# Mutating a minibinder against a RelE family toxin

The target is a RelE family toxin, from a toxin-antitoxin system of Eubacteriales.

Target sequence: MYNIIFYEGKDGSSGVADLLKELREKADTSKDAKINFCKIVAYLDLLSERGTAMGEPVLKYLGDGIWELRPLRNRILFASYQEDGFIILHHFIKKTQKTPAREIRRAKANLRDFEKRNGG

Starting minibinder: EDILYFDDIEELKAFIKAGEVVLKLDPKKFKNFIAGSFFKTNEDYKKAIEEFLKLAKKELKKRQ

Here is the predicted structure of the unmutated complex.
Amino acid sequence: MYNIIFYEGKDGSSGVADLLKELREKADTSKDAKINFCKIVAYLDLLSERGTAMGEPVLKYLGDGIWELRPLRNRILFASYQEDGFIILHHFIKKTQKTPAREIRRAKANLRDFEKRNGG
Amino acid sequence: EDILYFDDIEELKAFIKAGEVVLKLDPKKFKNFIAGSFFKTNEDYKKAIEEFLKLAKKELKKRQ
């Protein structure tokens, strides 16, 4: 089993964790939010259980140590962390077939910041 | 709509399989997973996954 860690910026904010909290709060009153929340969480739990061996279409390697988890229209960028975990770096909604370079750059920047502040 | 958008039928099948695997997870692992941060109980989490699977399977049947 792999540990799932959410990237937190210097101010303690986490874009992905904050998104999930918002979706969970809305899930009691919105079917769409409930489904969206559940699909993201299911893929994260599966990542924790199985790691990257799941392969496409559940996840895809993007290069430079960055992976993409693909819960329907959501895309979650992550990297390996130590031998037994993953760091969740960034989230975006798919608008195009190819992952935009800006999203990959954001994930890489978050990874570097995380490694700098956490002994990486 | 946006939450049920699928690029292709293989993504839909993979999503259904993922949900079924999650339903088989050991409830004790709930505290070690993301779900433990966001659901009050394992039953709430499982119920939400079951609702999602029902919708996804309905969509799969429509496409086949």
């Amino acid at each position: 089993m792999y540990n799932i860690i959410f990237y937190e910026g210097k101010d303690g904010s986490s874009g992905v964790a904050d998104l999930l909290k918002e979706l969970r709060e809305k899930a009691d009153t919105s079917k769409d939010a409930k489904i969206n929340f559940c699909k993201i969480v299911a893929y994260l739990d599966l990542l924790s259980e199985r790691g990257t061996a799941m392969g496409e279409p559940v996840l895809k390697y993007l290069g430079d140590g960055i992976w993409e988890l693909r819960p329907l229209r959501n895309r979650i960028l992550f990297a390996s962390y130590q031998e037994d975990g993953f760091i969740i770096l960034h989230h975006f909604i798919k608008k195009t077939q190819k992952t935009p370079a800006r999203e990959i750059r954001r994930a890489k920047a978050n990874l570097r910041d995380f490694e700098k502040r956490n002994g990486g | 709509e946006d939450i049920l958008y699928f690029d292709d039928i293989e993504e839909l099948k993979a999503f259904i399989k993922a949900g079924e695997v999650v339903l088989k997870l050991d409830p004790k692992k709930f505290k070690n997973f993301i779900a433990g941060s966001f659901f009050k109980t394992n039953e709430d989490y499982k119920k939400a996954i079951e609702e999602f699977l029902k919708l996804a399977k309905k969509e799969l049947k429509k496409r086949q």

All structures and binding effects here are computed predictions, not measurements.

## The first helix and its approach loop

Q: If I introduce L4P/F15E/I34L into the binder, does predicted binding go down?

A: No, it holds steady, so the start remains the running best. In helix 1, E15 keeps most of F15's packing and adds a salt bridge to target K39 and a hydrogen bond to target Y43. In helix 3, L34 touches target V41 but loses I34's backbone hydrogen bond to target D45. Loop position 4 stays peripheral. Gains and losses may cancel.

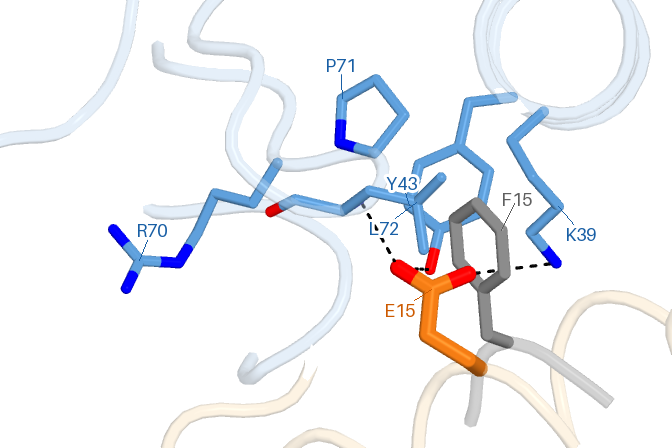
F15E beside target K39, Y43 and L72, with the old side chain gray, the new one orange and target residues blue. The close-ups each come from a single predicted structure, whose polar contacts are dashed; some don't hold up in repeat predictions, and the text doesn't count them.

Q: Should D7E be considered a gain-of-binding variant?

A: No, it is predicted to be neutral and is set aside. This loop acid trades a salt bridge with target K94 for one with K39 and packs against L72, while binder I3 loses its backbone hydrogen bond to K39.

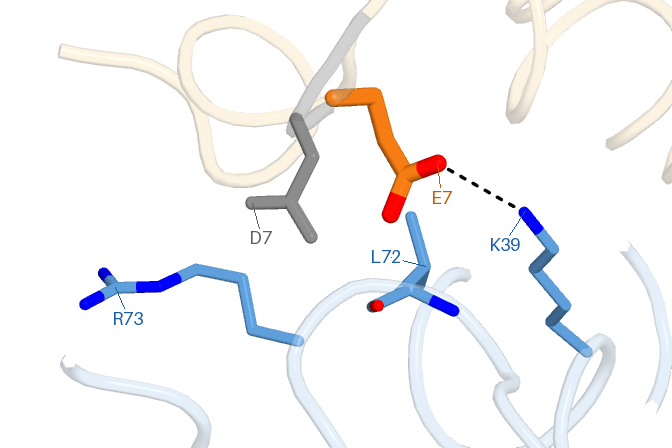
D7E near target K39, L72 and R73, with the old binder overlaid on the new pose.

## Around helix 3

Q: Does S37R/F39Y render the binder less effective at binding the target?

A: No, it is predicted to be far more effective and becomes the running best. S37 had no stable contact, while R37 grazes target strand residues I4 and F6. Y39 still packs against target F37 but leaves R24. Binder A35 gains a backbone hydrogen bond to target D45, so helix 3 may sit better, though neither mutation is tested alone here.

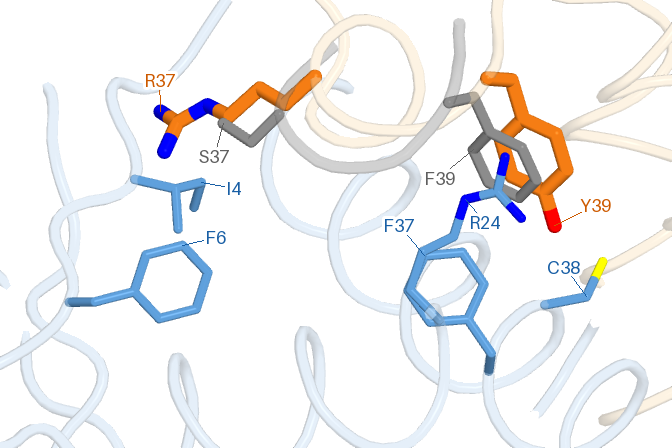
S37R/F39Y with target I4, F6, R24 and F37.

## Helix 1 and the N-terminal loop

Q: Thinking about E11D for the binder. Worth it?

A: Probably not; predicted binding falls sharply, and E11 stays. The glutamate formed salt bridges with target R70 and R75, whereas aspartate only brushes P57. It has the same charge but is a carbon shorter, so reach probably matters.

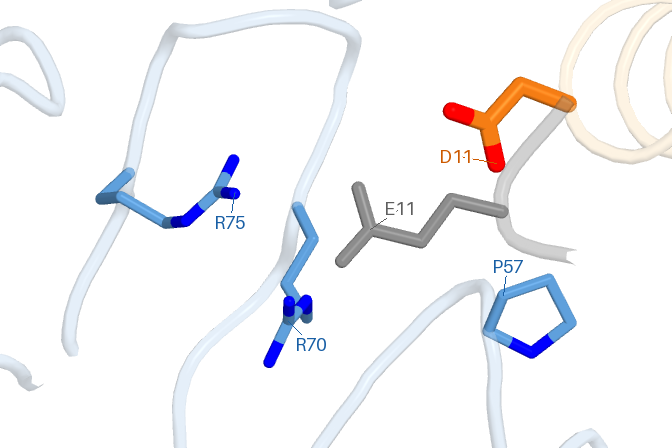
E11D with target P57, R70 and R75.

Q: What does I3L/V21P/Y39F do to the binder's affinity?

A: It greatly lowers the predicted affinity, so it is discarded. L3 keeps target D32 but loses I3's packing on I35 and backbone hydrogen bond to K39. Position 21 shifts from target L46 to R50, and proline may distort helix 1. F39 still meets target F37.

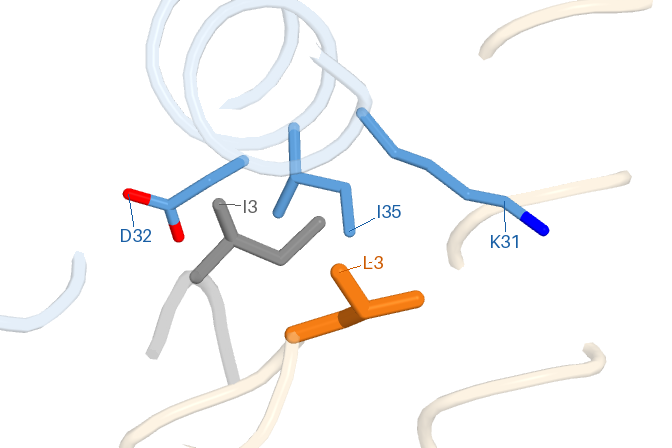
I3L near target K31, D32 and I35, with the old binder overlaid on the new pose.

Q: If I introduce V22L, does binding go down?

A: No, it holds steady in the model, and V22 stays. The larger leucine keeps target A42 and exchanges L46 for D45, apparently an even trade.

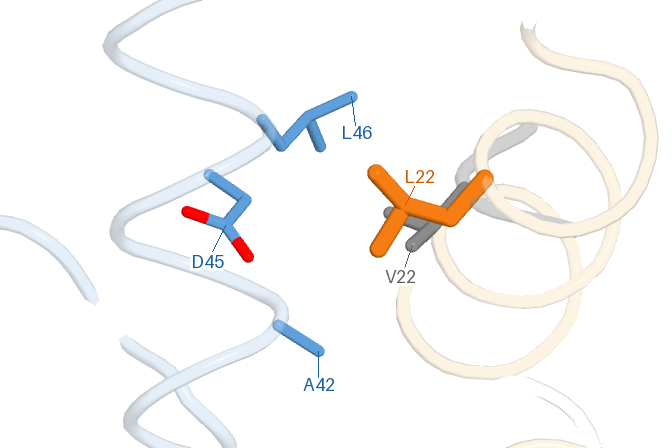
V22L with target A42, D45 and L46.

Q: Should D2P/Y39F be considered a gain-of-binding variant?

A: No, predicted binding is unchanged, as is the running best. P2 gives up the salt bridge to target R73, while F39 packs on target F37 just as tyrosine did. Neither that bridge nor the tyrosine hydroxyl seems essential.

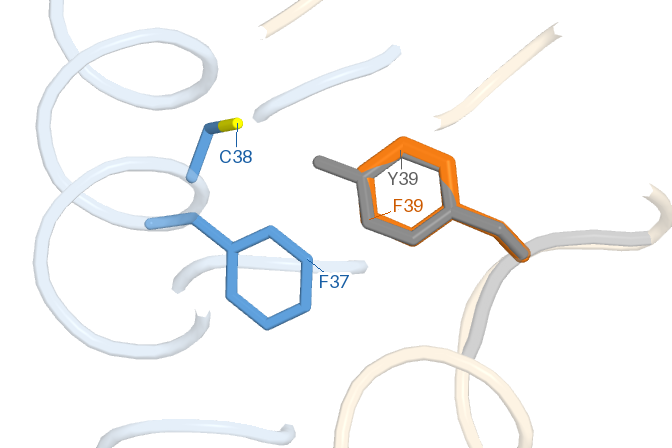
Y39F with target F37 and C38.

## Helix 4 and the N-terminus

Q: Does I3V/L4Q/Y45E render the binder less effective?

A: Yes, far less by prediction, and it is dropped. The model cannot place this candidate reliably, so its contacts are unknown. Previously, I3 lay against target D32 and I35, L4 grazed L72, and Y45 packed on V41 and hydrogen-bonded to D45. A glutamate near target D45 could be repelled, but that is a guess.

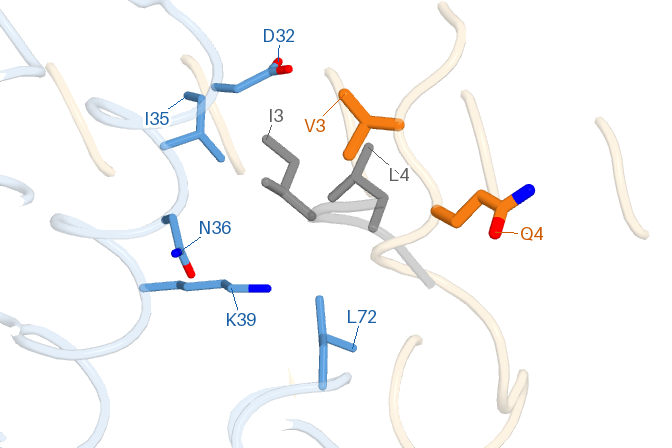
I3V/L4Q near target D32, I35 and L72, with the candidate overlaid on the earlier design's pose.

Q: Thinking about E1F/E51N. Worth it?

A: Probably not; a large loss of binding is predicted, so neither is kept. Position 1 only grazes target D32 either way. In helix 4, neutral N51 loses E51's salt bridges to target K31 and K34, the likelier cause.

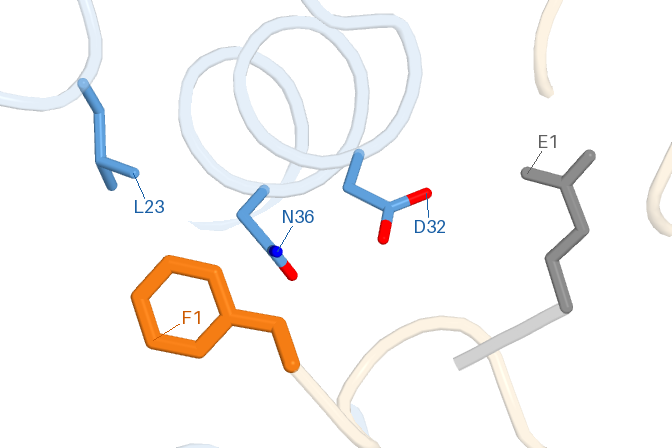
E1F near target L23, D32 and N36, with the old binder overlaid on the new pose.

Q: What does F52N do to affinity?

A: It raises the predicted affinity, giving a new running best. Asparagine keeps the ring's contacts with target I35 and K39 and adds C38, while binder F15 gains a backbone hydrogen bond to target Y43. A smaller side chain may let helix 4 settle more comfortably.

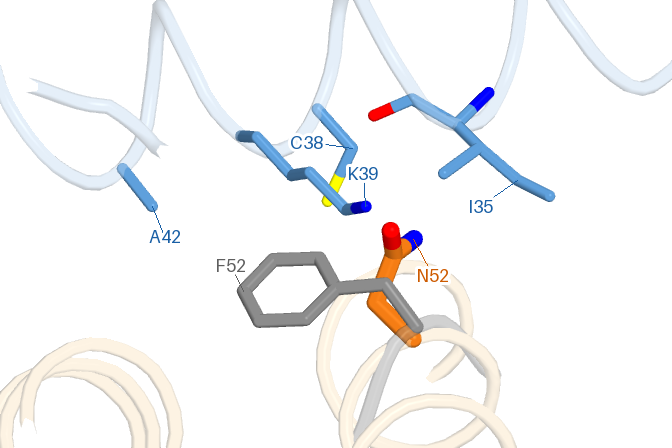
F52N with target I35, C38, K39 and A42.

## Along the target's central helix

Q: If I introduce L4F/E10K/A35K, does binding go down?

A: Yes, it drops steeply in the prediction, and the candidate is discarded. F4 gains packing on target I35 and L72, and position 10 still only skims P57. However, with K35 in place, binder positions 34 and 35 lose their backbone hydrogen bonds to target D45. Lysine may crowd that spot despite its complementary charge.

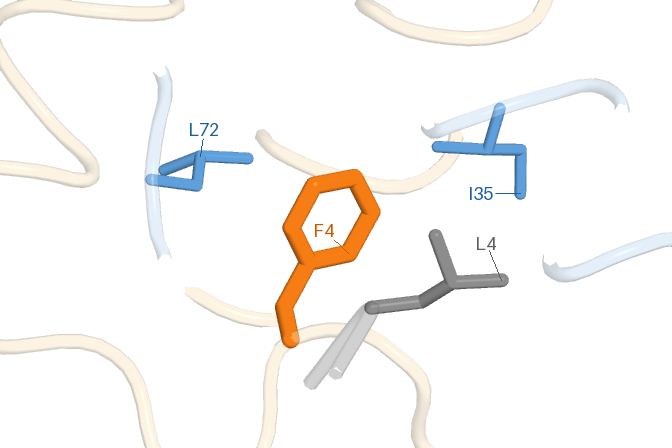
L4F near target I35 and L72, with the old binder overlaid on the new pose.

Q: Should I49L be considered a gain-of-binding variant?

A: No, it is predicted to lose much of its binding, so I49 stays. Isoleucine grazed target C38, and leucine grazes C38 and A42, which explains little. Elsewhere, binder Y45 loses its hydrogen bond to target D45 and E11 its salt bridge to R70, hinting that the new branching shifts helix 4 and its neighbors.

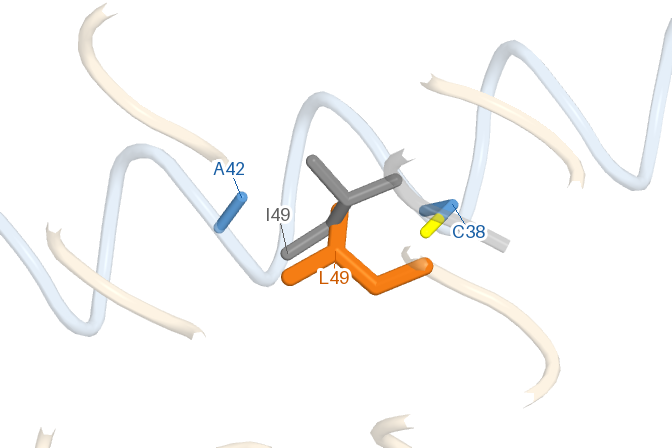
I49L with target C38 and A42.

Q: Does A14I/R37L render the binder less effective?

A: Yes, it is predicted to be much less effective and is not kept. I14 extends alanine's contact with target P57 to V58, but binder F15 loses its backbone hydrogen bond to target Y43. L37 lacks arginine's light touch on target I4 and F6. Either mutation could be responsible.

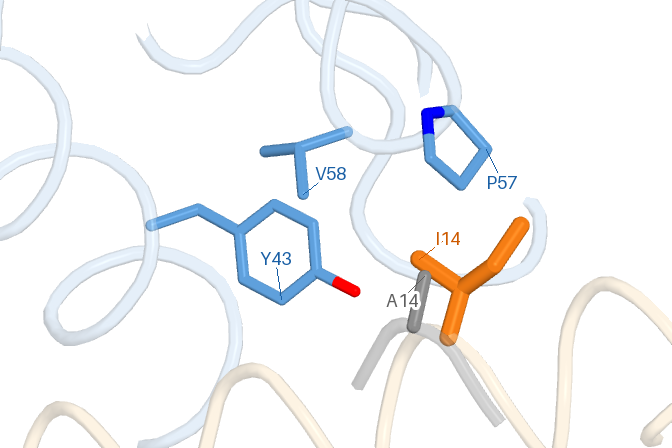
A14I with target Y43, P57 and V58.

Q: Thinking about F15L. Worth it?

A: Not for binding; no change is expected, and F15 stays. Leucine packs against the same target K39, Y43 and L72, though the backbone hydrogen bond to Y43 goes. As the earlier candidate with E15 suggested, a ring seems optional here.

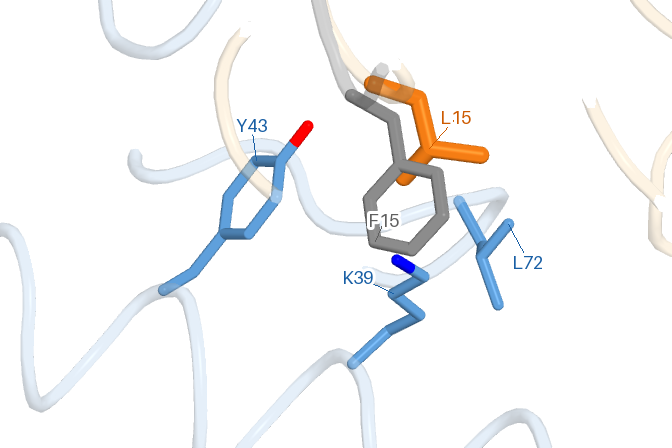
F15L with target K39, Y43 and L72.

## The loops and helix 3

Q: What does D7E/F33M/A35G do to affinity?

A: It raises the predicted affinity, and the candidate becomes the running best. D7 lay against target R73, while E7 forms a salt bridge with K39 and a hydrogen bond to the backbone of L72. M33 leaves target M1 but stays on D45, and G35 keeps its backbone hydrogen bond to D45. Binder E11 loses its bridge to target R70, so that pairing appears dispensable. D7E alone was neutral in an earlier background, so the credit remains shared.

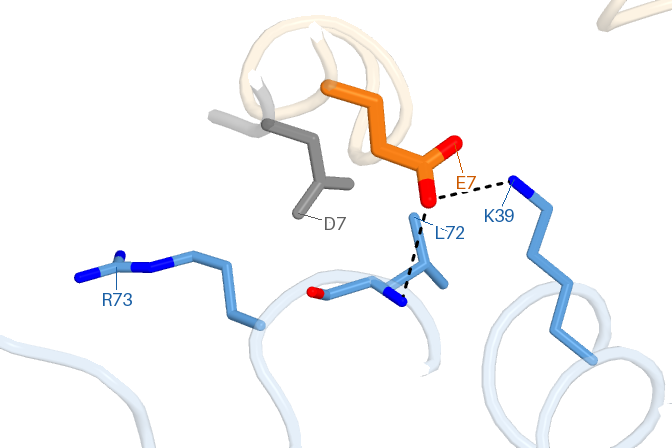
D7E with target K39, L72 and R73.

Q: If I introduce I34V/F38V/Y39F, does binding go down?

A: Yes, a large drop is predicted, and none is kept. V34 retains most of isoleucine's contacts, and F39 still meets target F37. V38 keeps target F37 and gains V41 and a backbone hydrogen bond to R24, but loses L20. The smaller valines may underfill this hydrophobic patch.

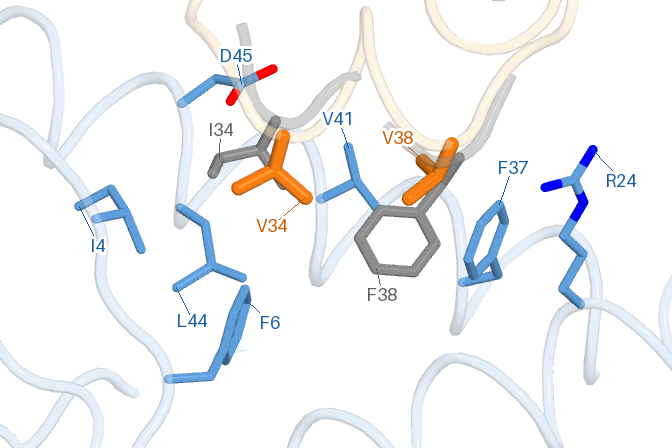
I34V/F38V with target I4, F6, R24, F37, V41, L44 and D45.

## What this target wants

The overall best carries D7E/F33M/A35G/S37R/F39Y/F52N. It has a confidently modelled interface and is predicted to bind far better than the start.

Final sequence: EDILYFEDIEELKAFIKAGEVVLKLDPKKFKNMIGGRFYKTNEDYKKAIEENLKLAKKELKKRQ

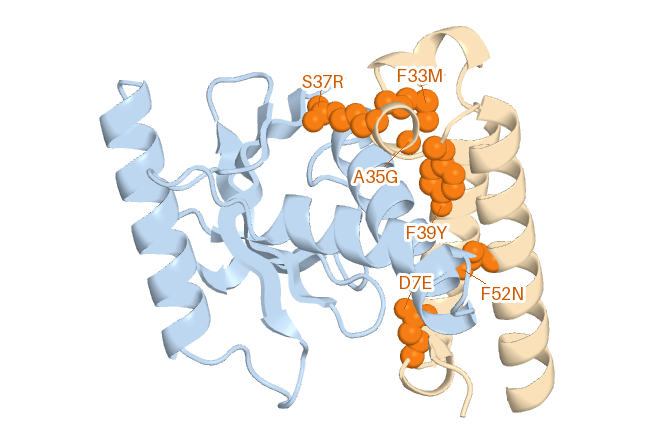
The final complex, with the target pale blue, the binder pale orange and side chains that differ from the start as orange spheres.

The predictions favor backbone hydrogen bonds from binder positions 34 and 35 to target D45, with alanine or glycine at 35 and Y45 bonding to the same aspartate. Around them, they favor sizable hydrophobic residues: I34 against target I4, V41 and L44, F38 against target L20 and F37, and either aromatic tried at 39. Binder R37, which ends up bonded to the backbone of target I4, belongs to the favored set.

Along the target's central helix, the models favor binder I3 on target I35, I49 in helix 4, and asparagine over phenylalanine at 52. Binder positions 15 and 22 are more forgiving. Glutamates suit the basic surroundings, with E7 meeting target K39 and E51 meeting K34. Glutamate is also preferred to aspartate at 11, although it finally just packs on target P57.

The predictions argue against E11D and I49L individually, however conservative they look. On weaker evidence from combined mutations, they also disfavor proline at 21, lysine at 35, glutamate at 45, losing the charge at 51, and shrinking 34 and 38 together.